# Nanobody mutations against a type IV pilus biogenesis protein

The target is a type IV pilus biogenesis protein from Rhodobacterales, or possibly one domain of it. The site consists mostly of strands, with a few adjoining loop residues.

Target sequence: MTQSTPAPSNATTAQAATQENTLPLTGVTLIGTVIAPSGPTAFVRLARGAVKRVTPGDRINGAIVAAIGEGTLHLQRGSSVTALTMPGS

Starting nanobody: QVQLQESGGGLVQSGGSLRLSCAASRNTLRDTLIGWYRQAPGNQRELVASILDPYNILYVDSVKGRFTISRDIAENTVYLQMNSLNPEDTAVYYCKGVRYRGGREYSYWGKGTQVTVSS

In silico complex, binder last:
Amino acid sequence: MTQSTPAPSNATTAQAATQENTLPLTGVTLIGTVIAPSGPTAFVRLARGAVKRVTPGDRINGAIVAAIGEGTLHLQRGSSVTALTMPGS
Amino acid sequence: QVQLQESGGGLVQSGGSLRLSCAASRNTLRDTLIGWYRQAPGNQRELVASILDPYNILYVDSVKGRFTISRDIAENTVYLQMNSLNPEDTAVYYCKGVRYRGGREYSYWGKGTQVTVSS
């Protein structure tokens, strides 16, 4: 059996270096935003590769989506806000 | 360098209304996520509502339908209209601004304003 059975690829496990902090958003990346009159939407790739569509008020790993701008996703946890930005930022 | 000043707190009867203001010292609201937070004695400071722009407004469930957040860019001020207040809304209310610029996060808190709702 290969270790690869549960963890399909190293690319998505971007790494030990930044995880373990308190493990809040490990492996979650912002892959797109749509700003429309009906409201903003963001698309995130979760650690296991699934894509989730979120709008303000939705949750990702316990954080609340506070705001979505062009290429930016603001996440609220407690009194802290963090941002995910499009790759390459 | 950016300073936030809350005002509008006070004592109000249950069922009443108050409007809080969060004034920024510089013309920076256009790119700033402003959040209102509250802290009751013995509790952690918690989010109440936030606004980046009219399409990016968040309310926590306990205040939906009772509180309205808005901003006035020309006045450099964010408001929190609080209606149908009840004693559980009693807390010090703080505003916080978060801005991303040049890949860096800048955040600033106001000093807080007391809201007391009597039964």
């Amino acid at each position: 059996m290969t270790q690869s059975t549960p963890a399909p690829s190293n690319a998505t496990t971007a790494q030990a270096a930044t995880q373990e902090n308190t493990l809040p958003l490990t492996g979650v990346t912002l892959i797109g935003t749509v700003i429309a009159p009906s409201g903003p939407t963001a698309f995130v790739r979760l650690a296991r590769g699934a894509v989730k569509r979120v709008t303000p008020g939705d949750r990702i790993n316990g954080a609340i989506v506070a705001a979505i701008g062009e290429g930016t996703l603001h996440l609220q946890r407690g009194s802290s806000v963090t941002a995910l930005t499009m790759p390459g930022s | 360098q950016v300073q936030l000043q809350e005002s509008g707190g006070g004592l109000v009867q249950s069922g009443g209304s108050l409007r809080l203001s969060c004034a920024a010292s510089r013309n920076t609201l256009r790119d700033t996520l402003i959040g209102w937070y509250r802290q009751a004695p013995g509790n952690q400071r918690e989010l109440v509502a936030s606004i980046l722009d009219p399409y990016n407004i968040l309310y926590v469930d306990s205040v939906k339908g009772r509180f309205t957040i808005s901003r006035d860019i020309a006045e450099n001020t964010v408001y929190l209209q609080m209606n149908s207040l009840n004693p559980e809304d009693t807390a010090v209310y703080y505003c916080k601004g978060v801005r991303y610029r040049g890949g860096r996060e800048y955040s600033y808190w106001g000093k807080g304003t007391q809201v007391t709702v009597s039964s």

All structures and binding effects here are computed, and none is measured. Numbering runs sequentially along each chain, without an antibody scheme. Every mutation is in the binder, and each trial is compared with the parent, the best design so far.

## Aspartate in place of Leu33, asparagine in place of Tyr55

These two mutations make the binder far less sticky in the prediction. Leu33 lies against target His74 and Val81, while Tyr55 only grazes target Pro37 and Pro40. The variant has no reliable placement. A charge beside valine may be costly, but neither mutation is tested alone.

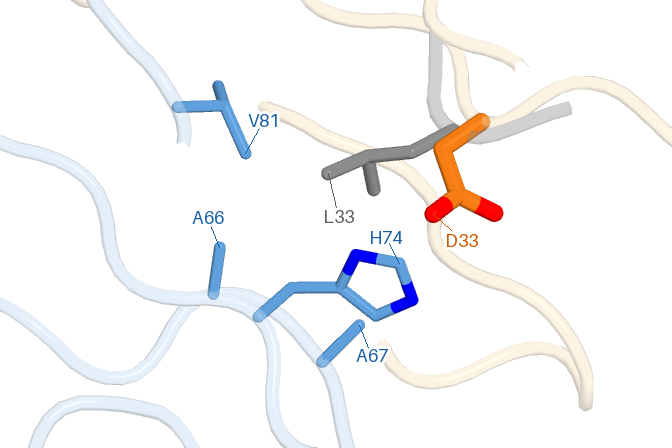
Asp33 (orange) and Leu33 (gray), overlaid on the parent's pose near target His74 and Val81 (blue). Here and below, any dashes link polar atoms that lie close in one sampled model; the description keeps to bonds found in a majority of the models.

## Aspartate in place of Ser50

With Asp50, the modelled interaction loses a great deal of strength. Ser50 in CDR2 just brushes target Ala66, and the variant finds no dependable pose. Alanine's methyl group offers a carboxylate no partner.

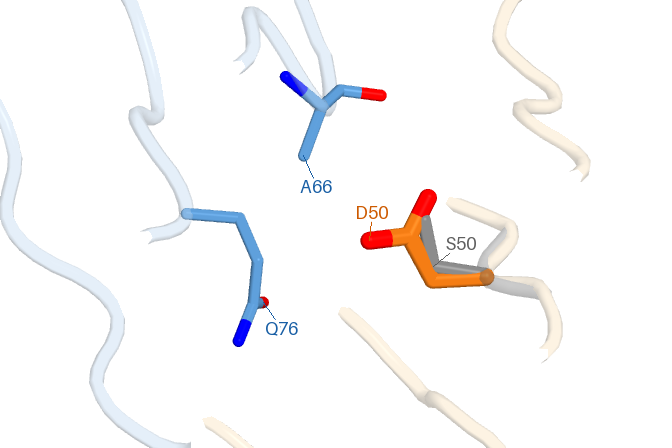
Aspartate in place of Ser50, overlaid on the parent's pose near target Ala66 and Gln76.

## Arginine in place of Asn56

Upon mutation to Arg56, the complex is predicted to form much less readily. Asn56 contacts target Ala67 and Ile68 and hydrogen-bonds to the Ile68 backbone. The variant's position is uncertain, perhaps because arginine cannot reproduce that short polar link.

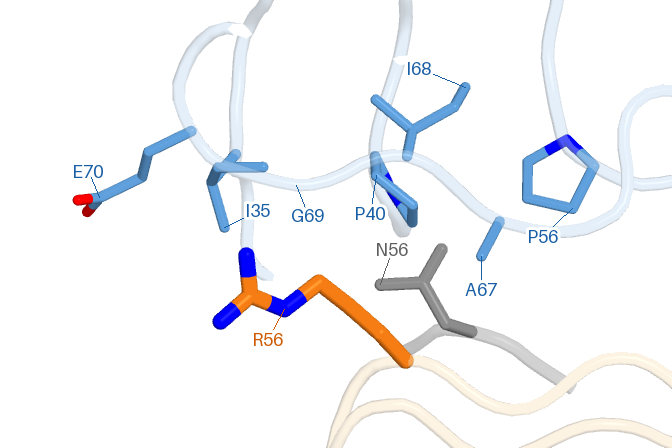
Arginine in place of Asn56, near target Ala67, Ile68 and Glu70.

## Tyrosine in place of Leu58

Per the model, Tyr58 probably lowers affinity. Leu58 rests on target Ile64 and Ala66. Tyrosine keeps Ile64 but trades Ala66 for Gly57, and binder Leu33 loses target Val81. The ring seems to fit this nonpolar patch less well.

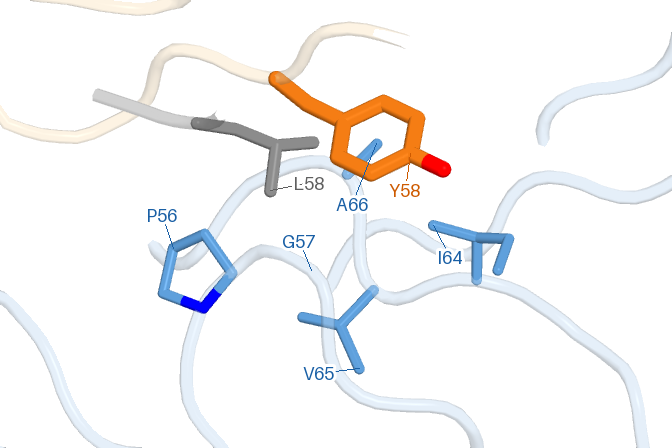
Tyrosine in place of Leu58, near target Gly57, Ile64 and Ala66.

## Leucine in place of Asn56

The binder carrying Leu56 is predicted to underperform the parent badly, and no clear pose emerges. Leucine is close to asparagine in size, but its side chain cannot hydrogen-bond. Together with the arginine result, this suggests that the target's Ile68 backbone needs a short, polar partner.

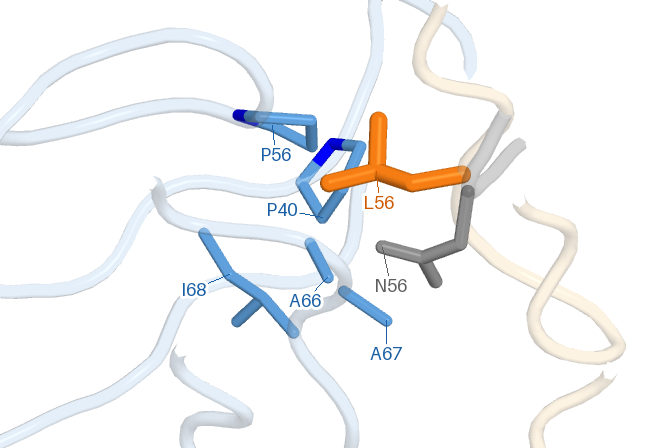
Leucine in place of Asn56, overlaid on the parent's pose near target Ala67 and Ile68.

## Glycine in place of Ser50

Gly50 leaves the binder far less sticky in the model, with no trustworthy placement. Serine's light touch on target Ala66 does not explain why both replacements fare so poorly. It may help shape CDR2.

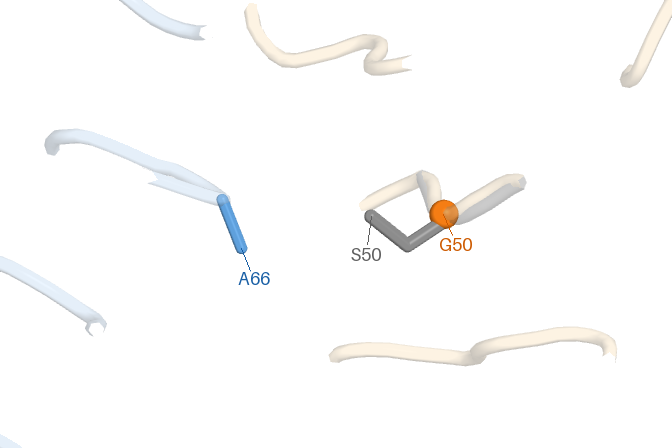
Glycine in place of Ser50, overlaid on the parent's pose near target Ala66.

## Serine in place of Tyr55, valine in place of Tyr100

With Ser55 and Val100, the predicted interaction gains strength. Ser55 stays peripheral, skimming target Pro40 and Pro56. Tyr100 contacts target His74 and Ala83 and hydrogen-bonds to the Ala83 backbone, whereas Val100 meets target Thr72.

Binder Glu105 takes over the Ala83 bond and settles against target Thr82 and Ala83. This rearrangement of CDR3 may explain the gain, though neither mutation is isolated. Both carry forward in the new parent.

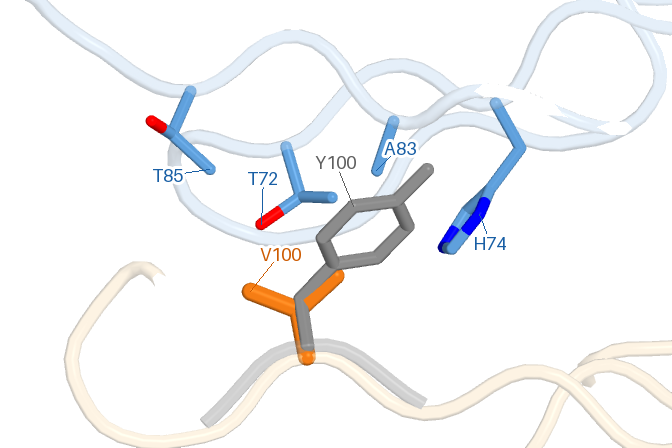
Valine in place of Tyr100, with the old binder laid onto the new pose, near target Thr72, His74 and Ala83.

## Glycine in place of Ser55, isoleucine in place of Val98

Given Gly55 and Ile98, the modelled complex forms less readily. Position 55 still skims the same target prolines, and position 98 still meets target Val81, so the contacts do not explain the decline.

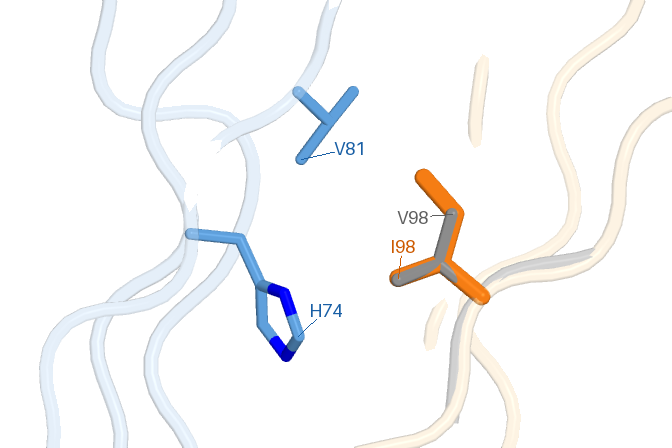
Isoleucine in place of Val98, with the old binder laid onto the new pose, near target His74 and Val81.

## Alanine in place of Val98, tryptophan in place of Glu105

According to the model, this pair probably cuts affinity sharply. Ala98 scarcely reaches target Val81. Trp105 spreads across target His74, Val81, Thr82 and Ala83, and the backbone hydrogen bond moves from Ala83 to Val81. The pose also shifts, so the broader contact may come at the expense of overall fit.

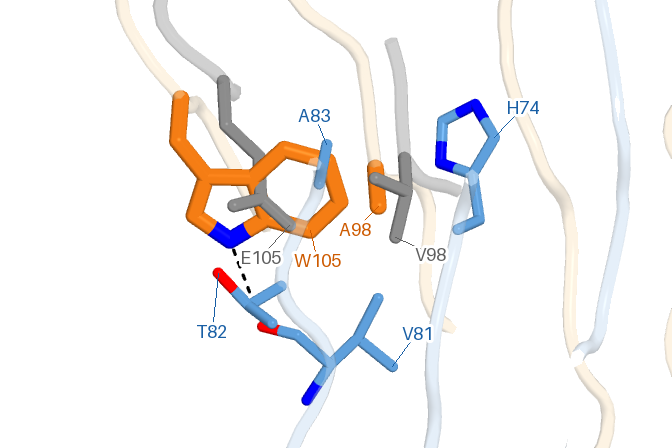
Alanine in place of Val98 and tryptophan in place of Glu105, near target His74, Val81, Thr82 and Ala83.

## Isoleucine in place of Asn56, threonine in place of Leu58

The Ile56 and Thr58 variant falls far behind the parent in predicted binding and cannot be placed with confidence. It gives up the amide beside target Ile68 and shortens the side chain covering target Ile64 and Ala66. Either could contribute.

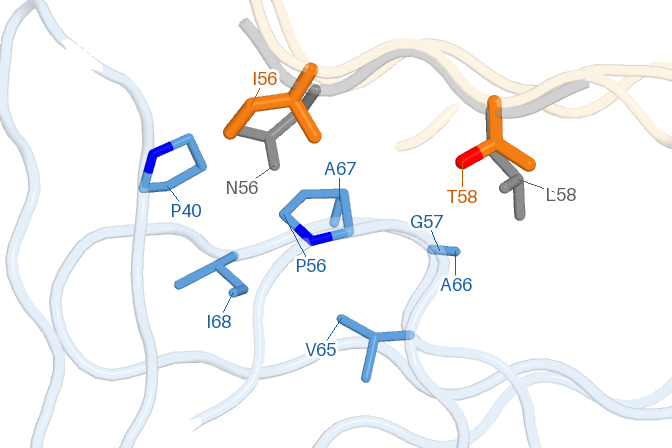
Isoleucine in place of Asn56 and threonine in place of Leu58, overlaid on the parent's pose near target Ala66, Ala67 and Ile68.

## Isoleucine in place of Asn56, tyrosine in place of Glu105

Ile56 with Tyr105 is expected to make the binder much less sticky, and its pose is unresolved. Both original residues hydrogen-bond to the target backbone, at Ile68 and Ala83 respectively. Losing Asn56 is costly in earlier trials, so this says little about Tyr105.

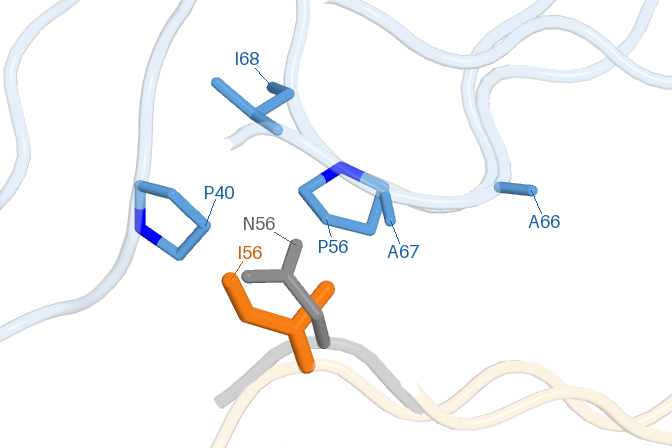
Isoleucine in place of Asn56, overlaid on the parent's pose near target Ala67 and Ile68.

## Tyrosine in place of Ser55 and of Val98

With both tyrosines, the computed interaction keeps about the parent's strength. Tyr55 again grazes target Pro37 and Pro40. Tyr98 extends beyond target Val81 to His74, Thr82 and Ala83 and bonds to the Ala83 backbone, while binder Glu105 loses its contacts there. One residue apparently substitutes for another, and the parent stays.

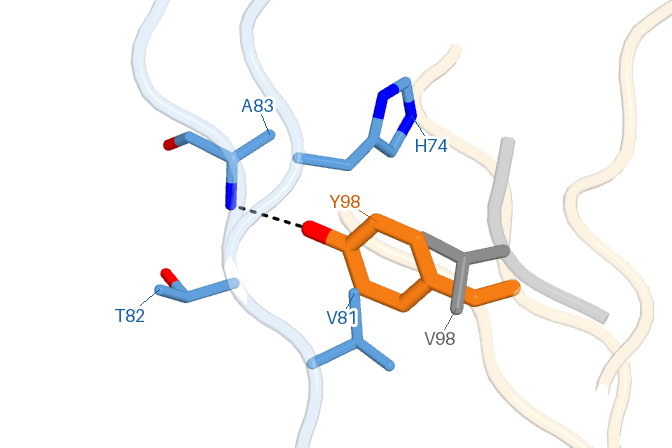
Tyrosine in place of Val98, near target His74, Val81, Thr82 and Ala83.

## Phenylalanine in place of Leu52, leucine in place of Val98

Upon mutation to Phe52 and Leu98, the predicted complex forms less readily. The two positions keep their target partners, Ala67 and Val81, but the pose moves. Binder Glu105 gains a hydrogen bond to target Thr82, and binder Trp109 leaves target Ser79. The added bulk may displace the binder.

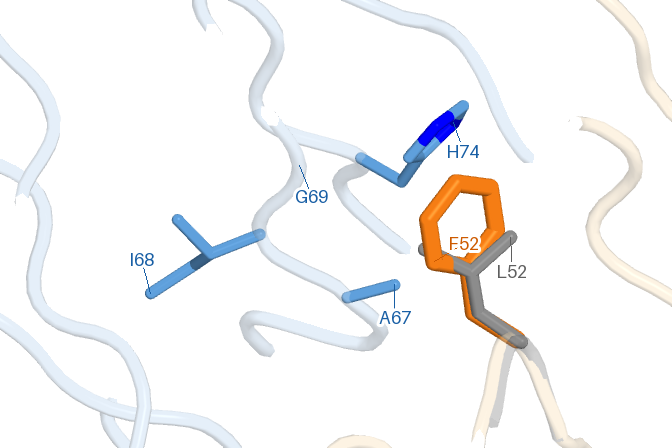
Phenylalanine in place of Leu52, near target Ala67 and His74.

## Isoleucine in place of Leu52

Per the model, Ile52 probably lowers affinity steeply, and no reliable pose remains. Leu52 sits against target Ala67. Isoleucine is equally large and similarly nonpolar but branches nearer the backbone, which suggests that shape matters here.

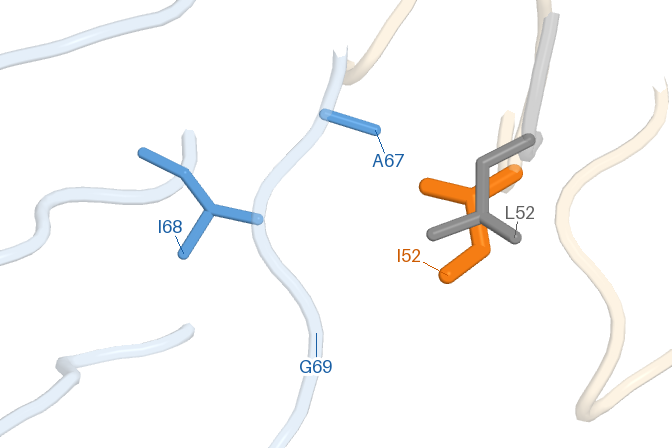
Isoleucine in place of Leu52, near target Ala67, Ile68 and Gly69.

## Proline in place of Leu58, aspartate in place of Glu105

The binder carrying Pro58 and Asp105 greatly underperforms the parent in predicted binding, and its placement is uncertain. Proline could distort the backbone facing target Ile64 and Ala66, while aspartate may be too short to reach target Ala83. Their effects cannot be separated.

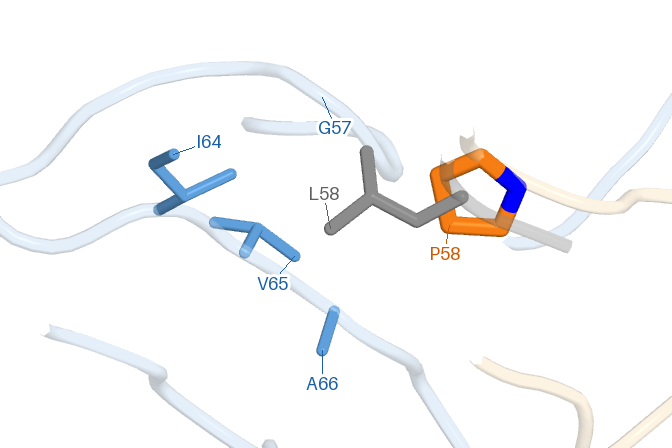
Proline in place of Leu58, overlaid on the parent's pose near target Ile64 and Ala66.

## Glutamine in place of Glu105

Gln105 renders the binder stickier in the prediction. It keeps glutamate's contact with target Thr82 and bond to the Ala83 backbone, and adds a bond to the Val81 backbone. A neutral amide of the same length can both donate and accept hydrogen bonds, which plausibly suits this strand. The variant becomes the parent.

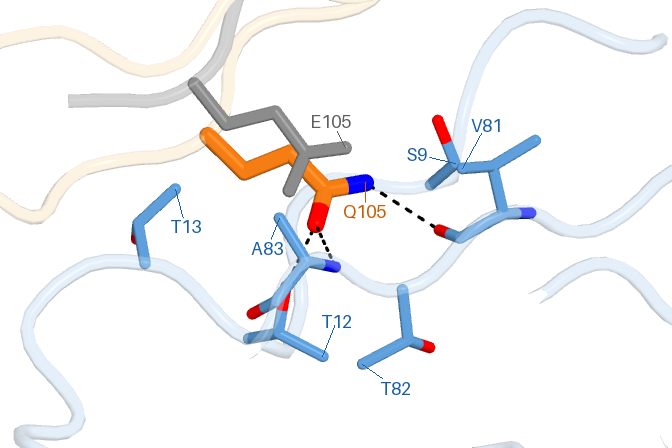
Glutamine in place of Glu105, near target Val81, Thr82 and Ala83.

## Asparagine in place of Ser107

With Asn107, the modelled interaction gains strength over the parent. Neither residue at this CDR3 position touches the target consistently, so the contacts leave the gain unexplained. The mutation is kept.

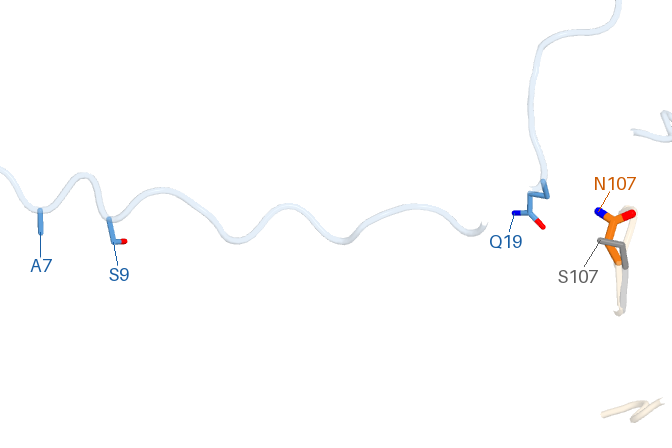
Asparagine in place of Ser107, with target Ala7, Ser9 and Gln19.

## What the predictions favor

The best design carries Ser55, Val100, Gln105 and Asn107. It is predicted to bind far better than the starting nanobody, with a confidently modelled interface.

Final sequence: QVQLQESGGGLVQSGGSLRLSCAASRNTLRDTLIGWYRQAPGNQRELVASILDPSNILYVDSVKGRFTISRDIAENTVYLQMNSLNPEDTAVYYCKGVRVRGGRQYNYWGKGTQVTVSS

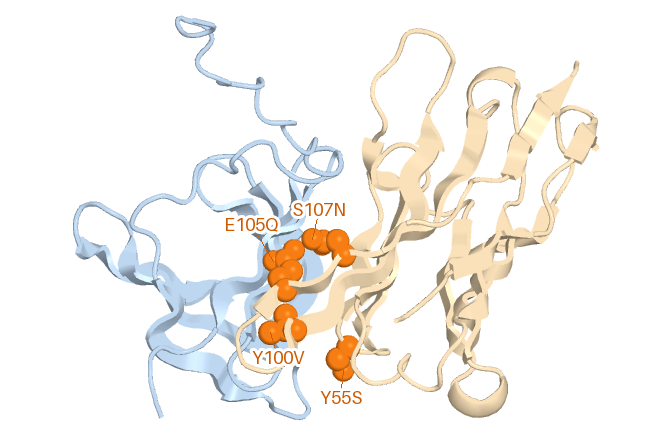
The final complex, with the target pale blue, the binder pale orange and the side chains that differ from the start as orange spheres.

The predictions favor compact nonpolar side chains on the target's strands. Binder Leu52 covers target Ala67 and Leu58 covers Ile64 and Ala66. Binder Leu33 and Val98 meet target Val81, with Leu33 also touching His74.

They also favor neutral amides facing the target backbone: binder Asn56 at Ile68, and Gln105 at Val81 and Ala83. Binder Tyr37, Arg45, Leu47, Lys96 and Trp109 complete the interface around target Gln76 and Ser79, although no trial mutates them.

The changes to avoid are replacing Ser50 or Asn56, altering the shape of Leu52 or Leu58, and adding large rings merely for contact, since a broader footprint does not guarantee stronger predicted binding.